# Nanobody substitutions against a RING-type domain from Panagrolaimidae

The target was a RING-type domain-containing protein from Panagrolaimidae, a family of nematodes, and the sequence used may represent only one domain of it.

Target sequence: MPDCQLVTCGICYDEMEAKKGVATVECGHIFDKECMEQYVEHARQQIQMRYHDTDDEDRPQLEMRVPCPICRTPLEDDQFESPEKH

The binder was a 126-residue nanobody (VHH), numbered sequentially along the chain rather than by an antibody scheme.

Starting design: QVQLQESGGGLVQAGGSLRLSCAASGNISNINVRGWYRQAPGKERELVASINSISMTKYADSVKGRFTISRDNAKNTVYLQMNSLKPEDTAVYYCAAASLSNYLRPRIRESEVNYWGQGTQVTVSS

A model of the two together, with the target as the first chain:
């Protein structure tokens, strides 16, 4: 193994040290922490706008979880782990 | 068919601030990432900051916490607010724009830049 672990961000496609990344627990996709944080903020804003634009009777059907940028799997808010896991 | 015009460069004392502007004109509908590169004498051109159409950003490690990129869609203008300037920030700053296939990407690689500005000199005296 190289002296530093390099991983590729699924958002910006840059290589980065694994310590700067996160992996989604649900689907195992890897992202730069800063890219993922910014994407999640944007996605949450979009979800809130959709919620407010949706009639009350239809709101329970809405997906309120942020989708994975790669595979669209709904992500729980705190389900991220280090890419360095085996 | 896209023109980028930088402004706001100049001479400033260390610790000071400058704000660069980059106005875009022409057929800009396909531009989805914009940013700033800089080149100091004898050095390679390096990315300083970039911002995509949903306001995701990337910064060089050397400028994080001091520089802020932002955009004003009504004016088709991108700004670089540069605070706590250091002599090592002295360089020609170039506005850059690209049309990337994935709009979520917040970083322009130099080889991906479709349009460059003419450059504006920033000089930070000690």

The site on the target comprised helical residues K20, E34, C35, Q38, Y39 and H42, strand residues Y13, D14 and D32, and loop residues I11, C12 and P69. In the starting design, the nanobody's CDR2 lay mainly against the helical side, while CDR3 reached target C12, Y13, D14 and Y39.

All structures and effects described here were computed, and none was confirmed by experiment. Each mutant was made from, and compared with, the best design up to that point, called the baseline. Substitutions always refer to the nanobody.

## 1. I54F and M56F

With I54F and M56F together in CDR2, predicted affinity decreased. Binder I54 had rested against target H42, and M56 against target C35, Q38 and Y39. The mutant could not be placed reliably, so its contacts were unknown. Two rigid rings may have been too bulky for this helical surface, although their effects could not be separated. The starting design remained the baseline.

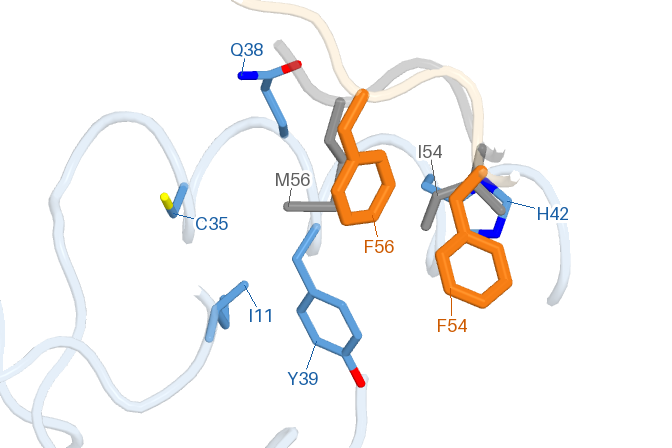
M56F and I54F are shown near target C35, Q38, Y39 and H42, with old side chains in gray, new ones in orange and target residues in blue. Here and below, any dashes link polar atoms that lie close in one sampled model; the text counts only contacts that most of the models share.

## 2. N102L

N102L, in CDR3, weakened predicted binding. The asparagine had formed a hydrogen bond with target Y13, and the mutant had no dependable binding geometry. Leucine cannot make side-chain hydrogen bonds, but its greater bulk or hydrophobicity could equally have been responsible. The substitution was dropped.

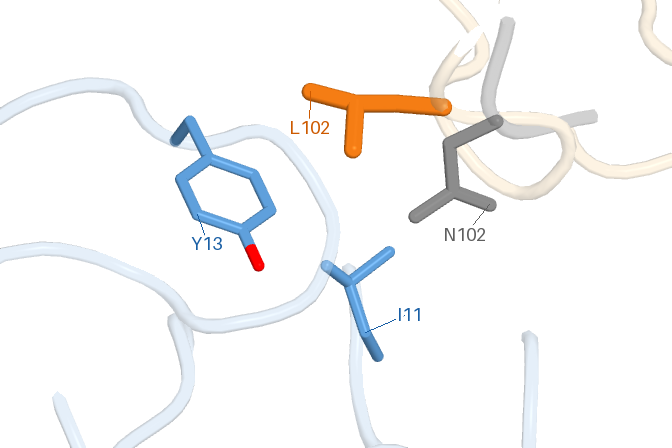
N102L is shown with target I11 and Y13.

## 3. S101D

S101D, in CDR3, increased predicted affinity. The serine had made no consistent contact with the target, and the aspartate only grazed target Y13. Meanwhile, binder N102 lost its hydrogen bond to Y13, which suggested that this bond was dispensable. The contacts did not explain the gain. S101D was carried into the new baseline.

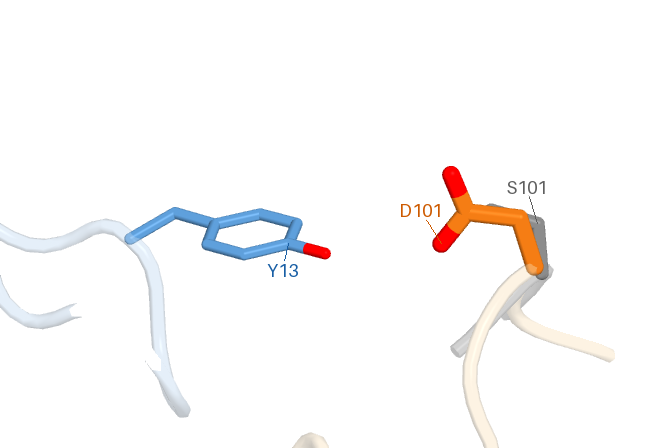
S101D is shown with target Y13.

## 4. R107E

Computed binding went down sharply with R107E in CDR3. The arginine had formed a salt bridge with target D14, and no credible complex emerged for the mutant. Reversing the charge probably replaced attraction with repulsion between two carboxylates. The baseline kept R107.

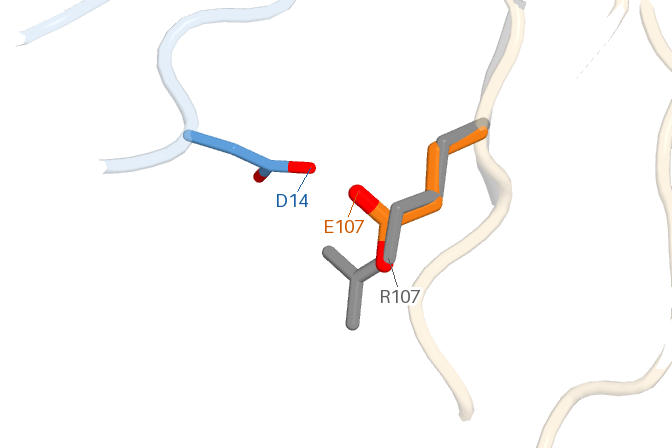
R107E is shown with target D14.

## 5. R105F

The CDR3 mutant R105F was expected to be a much weaker binder. The arginine had lain against target Y13, whereas the mutant's position on the target was unresolved. Arginine offers a tyrosine ring both a flexible chain and a flat, charged tip, and phenylalanine may have been unable to reproduce that fit. R105 was retained.

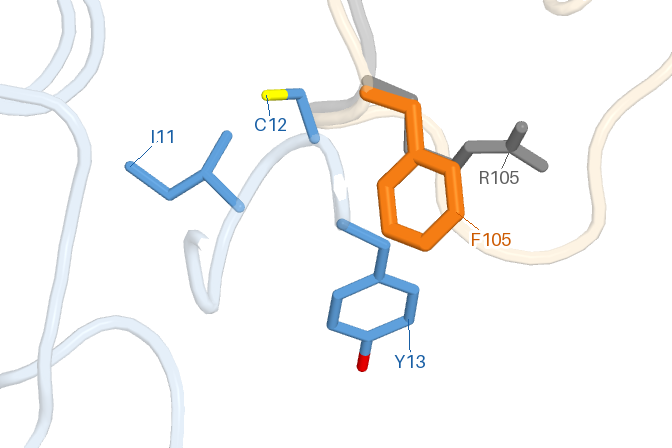
R105F is shown with target I11, C12 and Y13.

## 6. V33A

V33A, in CDR1, left predicted affinity essentially unchanged. Neither valine nor alanine made a lasting contact with the target, consistent with a position outside the interface. The hydrogen bond from binder N102 to target Y13 returned without evident benefit. The baseline stayed as it was.

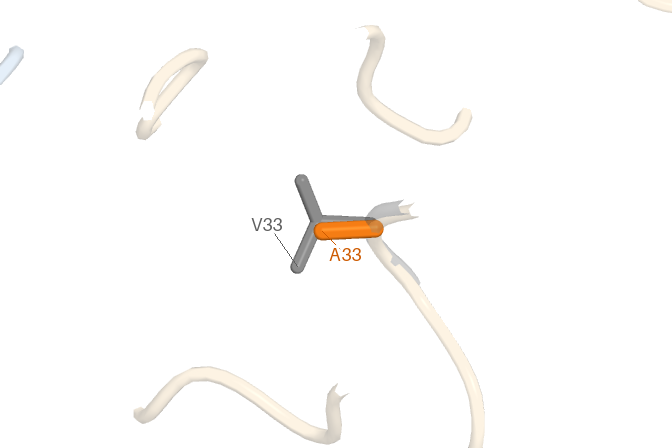
V33A is shown with no target residue near enough to be drawn.

## 7. P106F and R109L

Combining P106F and R109L in CDR3 made predicted binding far weaker. Binder P106 had sat against target C12, while R109 had hydrogen-bonded to the backbone of target Y13 and formed a salt bridge with D14. The mutant gave no trustworthy arrangement. Crowding near C12, loss of the polar contacts, or both could have contributed. Neither substitution was kept.

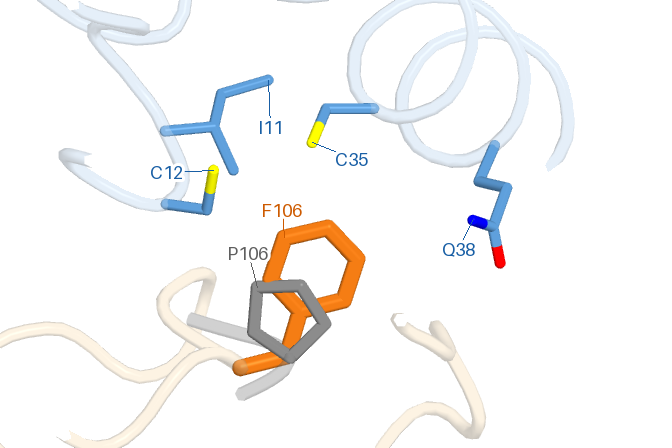
P106F is shown with target I11, C12, C35 and Q38.

## 8. I54N

Predicted affinity fell steeply with I54N in CDR2. The isoleucine had leaned on the ring of target H42, and the mutant could not be positioned with any certainty. Polar asparagine probably made a poor substitute for that branched hydrocarbon surface. I54 stayed in the baseline.

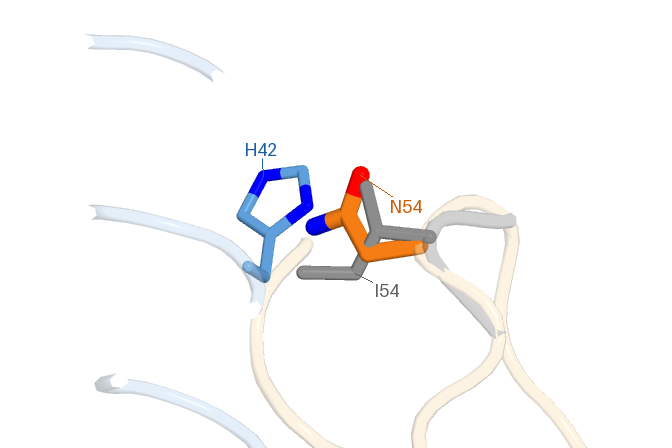
I54N is shown with target H42.

## 9. K58L

K58L, in CDR2, caused a large drop in computed binding. In the baseline, the lysine touched target C12 and formed salt bridges with target D14 and D32. The mutant's contacts could not be established. Leucine offered hydrocarbon surface but no charge, which likely left the acidic patch without a partner at this position. It was discarded.

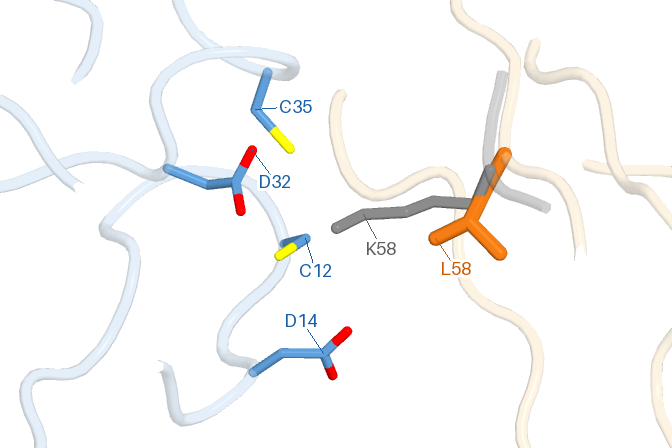
K58L is shown with target C12, D14, D32 and C35.

## 10. S55D and L104G

Predicted binding was much weaker with S55D in CDR2 and L104G in CDR3. Binder S55 had only brushed target Q38, whereas L104 had nestled against target Y39. No reliable complex was obtained. Glycine removed a hydrophobic side chain and may have loosened the loop, but the added negative charge at position 55 could also have mattered. Both substitutions were left behind.

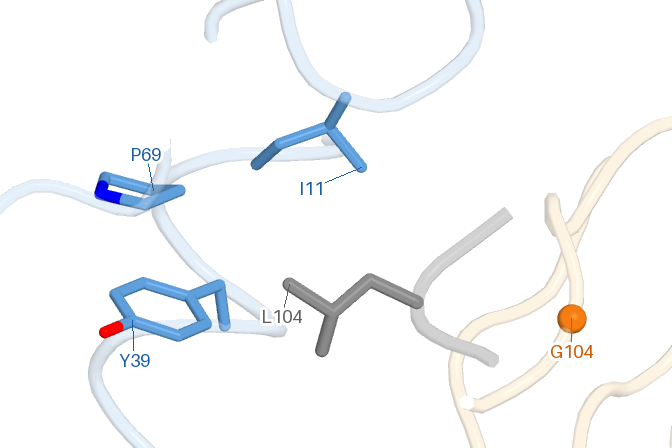
L104G is shown with target I11, Y39 and P69, with the mutant laid onto the earlier design's pose.

## 11. R109F

R109F, in CDR3, was expected to give a stronger binder. The arginine's hydrogen bond to the backbone of target Y13 and its salt bridge with D14 gave way to phenylalanine lying against Y13. Elsewhere, framework residue D61 gained a salt bridge with target K20, and binder M56 lost contact with target C35.

Aromatic contact with Y13 may have been worth more than the arginine's polar interactions, especially with binder K58 and R107 still pairing with D14. The new framework contact may also have helped. This mutant, carrying S101D and R109F, became the baseline.

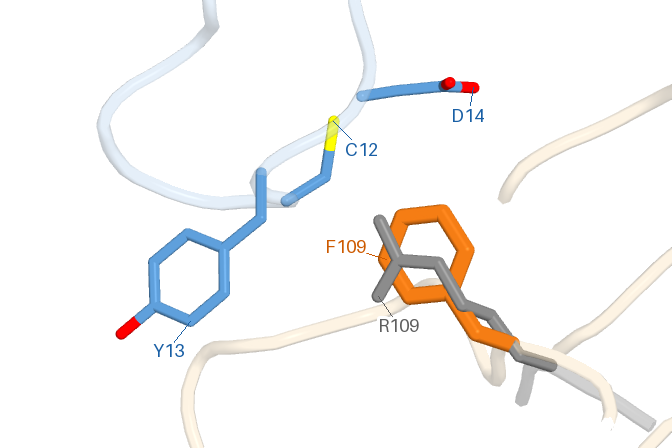
R109F is shown with target C12, Y13 and D14.

## 12. K58F

With K58F in CDR2, predicted affinity decreased greatly. The lysine had rested against target D14 and formed salt bridges with D14 and D32, while the mutant had no well-defined placement. Together with K58L, this suggested that the position needed positive charge, for which neither an aliphatic nor an aromatic group compensated. The lysine was kept.

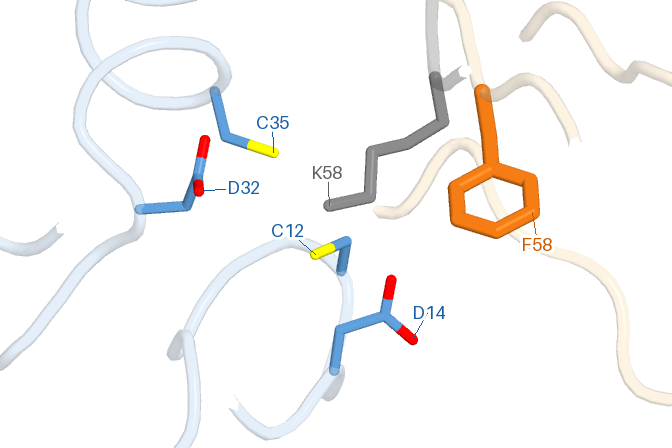
K58F is shown with target C12, D14, D32 and C35.

## 13. F109Y

F109Y, in CDR3, sent computed binding down substantially. The phenylalanine's nonpolar contact with target Y13 was replaced by hydrogen bonds from the tyrosine to the Y13 backbone and to target D14. Satisfying the added hydroxyl may have pulled the ring from its favorable position, or cost more in lost hydration than the bonds returned. The size of the drop was not obvious from the contacts. The baseline kept F109.

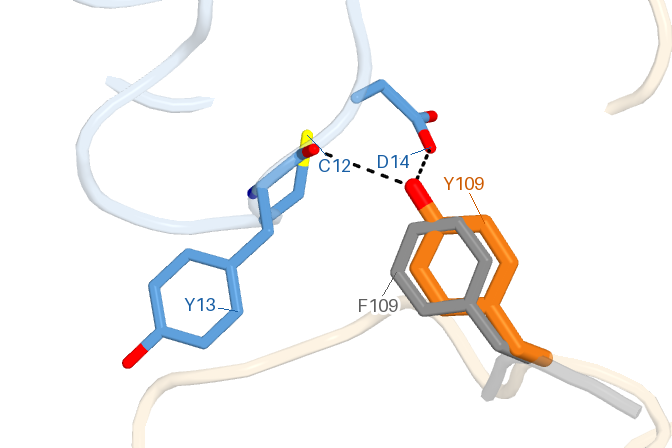
F109Y is shown with target C12, Y13 and D14.

## 14. P106L

Predicted binding became far weaker with P106L in CDR3. Proline had touched target I11 and C12, but leucine reached only C12. Binder M56 regained contact with target C35, and binder R107 gained a backbone-to-backbone hydrogen bond with C12, yet F109 came away from target Y13. The larger hydrophobic side chain may have shifted the loop at the expense of that aromatic contact. P106L was not adopted.

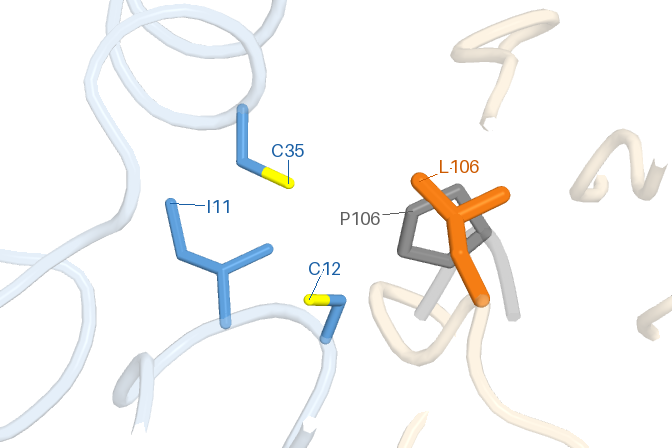
P106L is shown with target I11, C12 and C35.

## 15. Y103P

Y103P, in CDR3, lowered predicted affinity by a wide margin. The tyrosine had only skimmed target H42, and proline made no persistent contact, while binder R107 gained contact with target C12. These small changes did not account for the loss. Proline may have distorted the backbone beside binder L104, or the tyrosine may have supported the loop's shape. Y103 was retained.

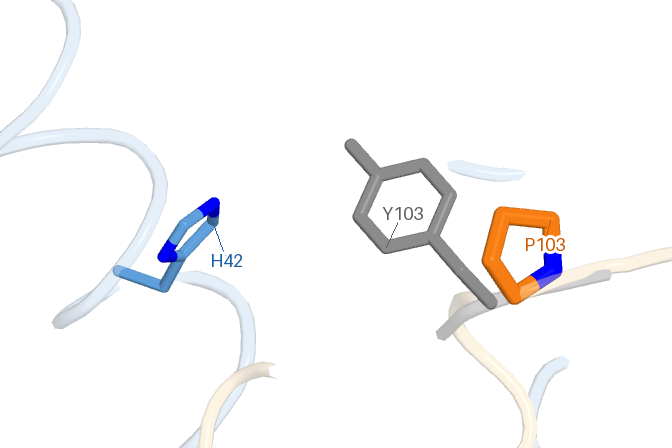
Y103P is shown with target H42.

## 16. I54P and R107V

The mutant with I54P in CDR2 and R107V in CDR3 was expected to bind far more weakly. Binder I54 had contacted target H42, and R107 had lain along target D14 in a salt bridge. The mutant's binding geometry remained uncertain. Proline could have strained CDR2, and valine could not pair with D14, so either might have caused the loss. The baseline was unchanged.

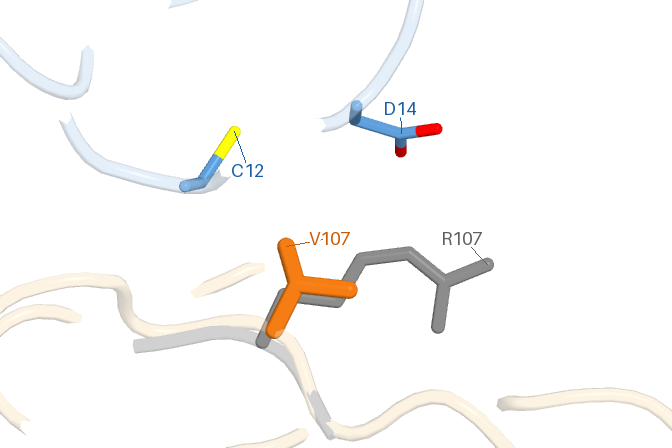
R107V is shown with target C12 and D14, with the mutant superimposed on the earlier design's pose.

## 17. V33A and P106N

Computed binding went up with V33A in CDR1 and P106N in CDR3. Position 33 stayed clear of the target. At position 106, proline's close contact with target I11 and C12 became light contact between asparagine and I11, C12, C35 and Q38. Binder R107 gained contact with C12, while K58 lost its salt bridge to target D14 but kept the one to D32.

V33A alone had been neutral on an earlier baseline, which pointed toward P106N, although that substitution was never tested by itself. A compact polar residue may have let the loop settle where leucine had disturbed it. Both substitutions entered the baseline.

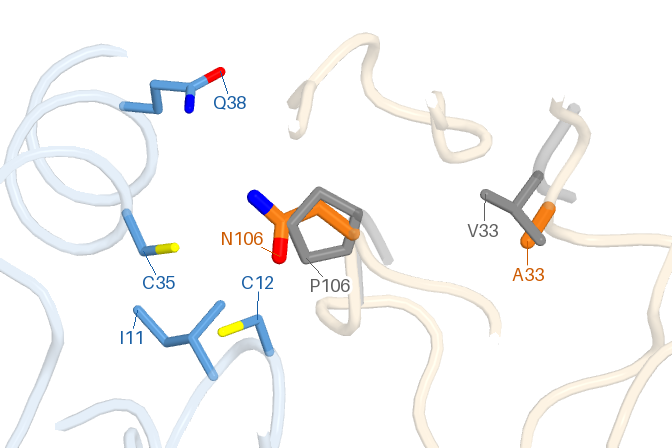
P106N and V33A are shown with target I11, C12, C35 and Q38.

## 18. F109R

F109R, which restored the original CDR3 residue, decreased predicted affinity. Phenylalanine had lain against target Y13 and D14, and arginine recovered its hydrogen bond to the Y13 backbone and its salt bridge with D14. Binder R107 gained nonpolar contact with D14, but K58 lost contact with target C12, and the salt bridge from binder D61 to target K20 disappeared. This mirrored R109F and supported the preference for phenylalanine in a second background. F109 was kept.

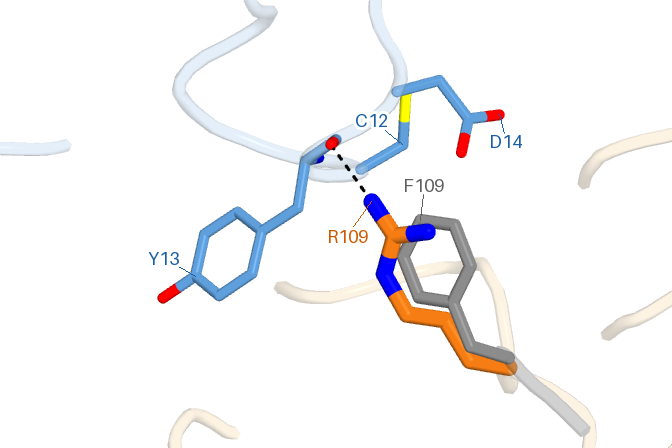
F109R is shown with target C12, Y13 and D14.

## The final design

The best design overall was mutant 17, which carried V33A, S101D, P106N and R109F. Its predicted binding was far stronger than that of the starting design, and its interface was modelled with confidence.

Final sequence: QVQLQESGGGLVQAGGSLRLSCAASGNISNINARGWYRQAPGKERELVASINSISMTKYADSVKGRFTISRDNAKNTVYLQMNSLKPEDTAVYYCAAASLDNYLRNRIFESEVNYWGQGTQVTVSS

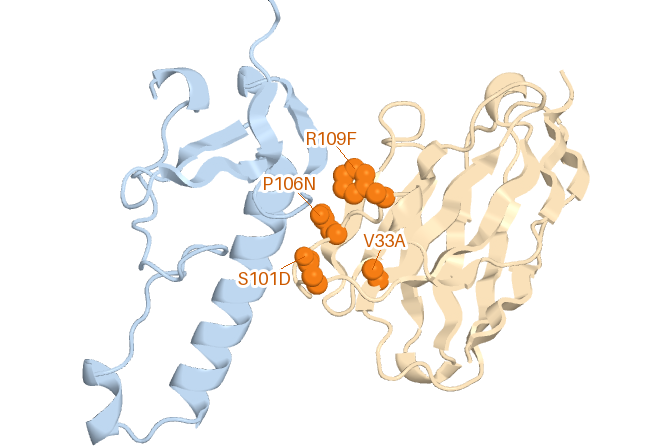
The whole final complex is shown with the target in pale blue, the binder in pale orange and the side chains that differ from the start as orange spheres.

## What the predictions favored

At the target's acidic patch, the predictions favored positive side chains: binder K58 facing D32 and R107 facing D14. Hydrophobic residues at 58 and a negative charge at 107 were strongly disfavored. Framework residues D61 and K64 added salt bridges with target K20 and E34, though neither position was varied.

Against target Y13, the preferred pairing was arginine at binder position 105 and phenylalanine at 109. Phenylalanine did not suit 105, and the hydrogen bonds offered by arginine or tyrosine at 109 came with weaker predicted binding.

On the helical side, the best design kept nonpolar contacts from binder I54 to target H42, from M56 to Q38 and Y39, and from L104 to Y39 and P69, with binder T57 hydrogen-bonded to Q38. The evidence was clearest for I54, since M56 and L104 were changed only in double mutants and T57 was untested.

Within CDR3, the predictions favored aspartate at 101 and, alongside V33A, a compact asparagine at 106. They argued against leucine at 102, bulky hydrophobic residues at 106 and proline at 103.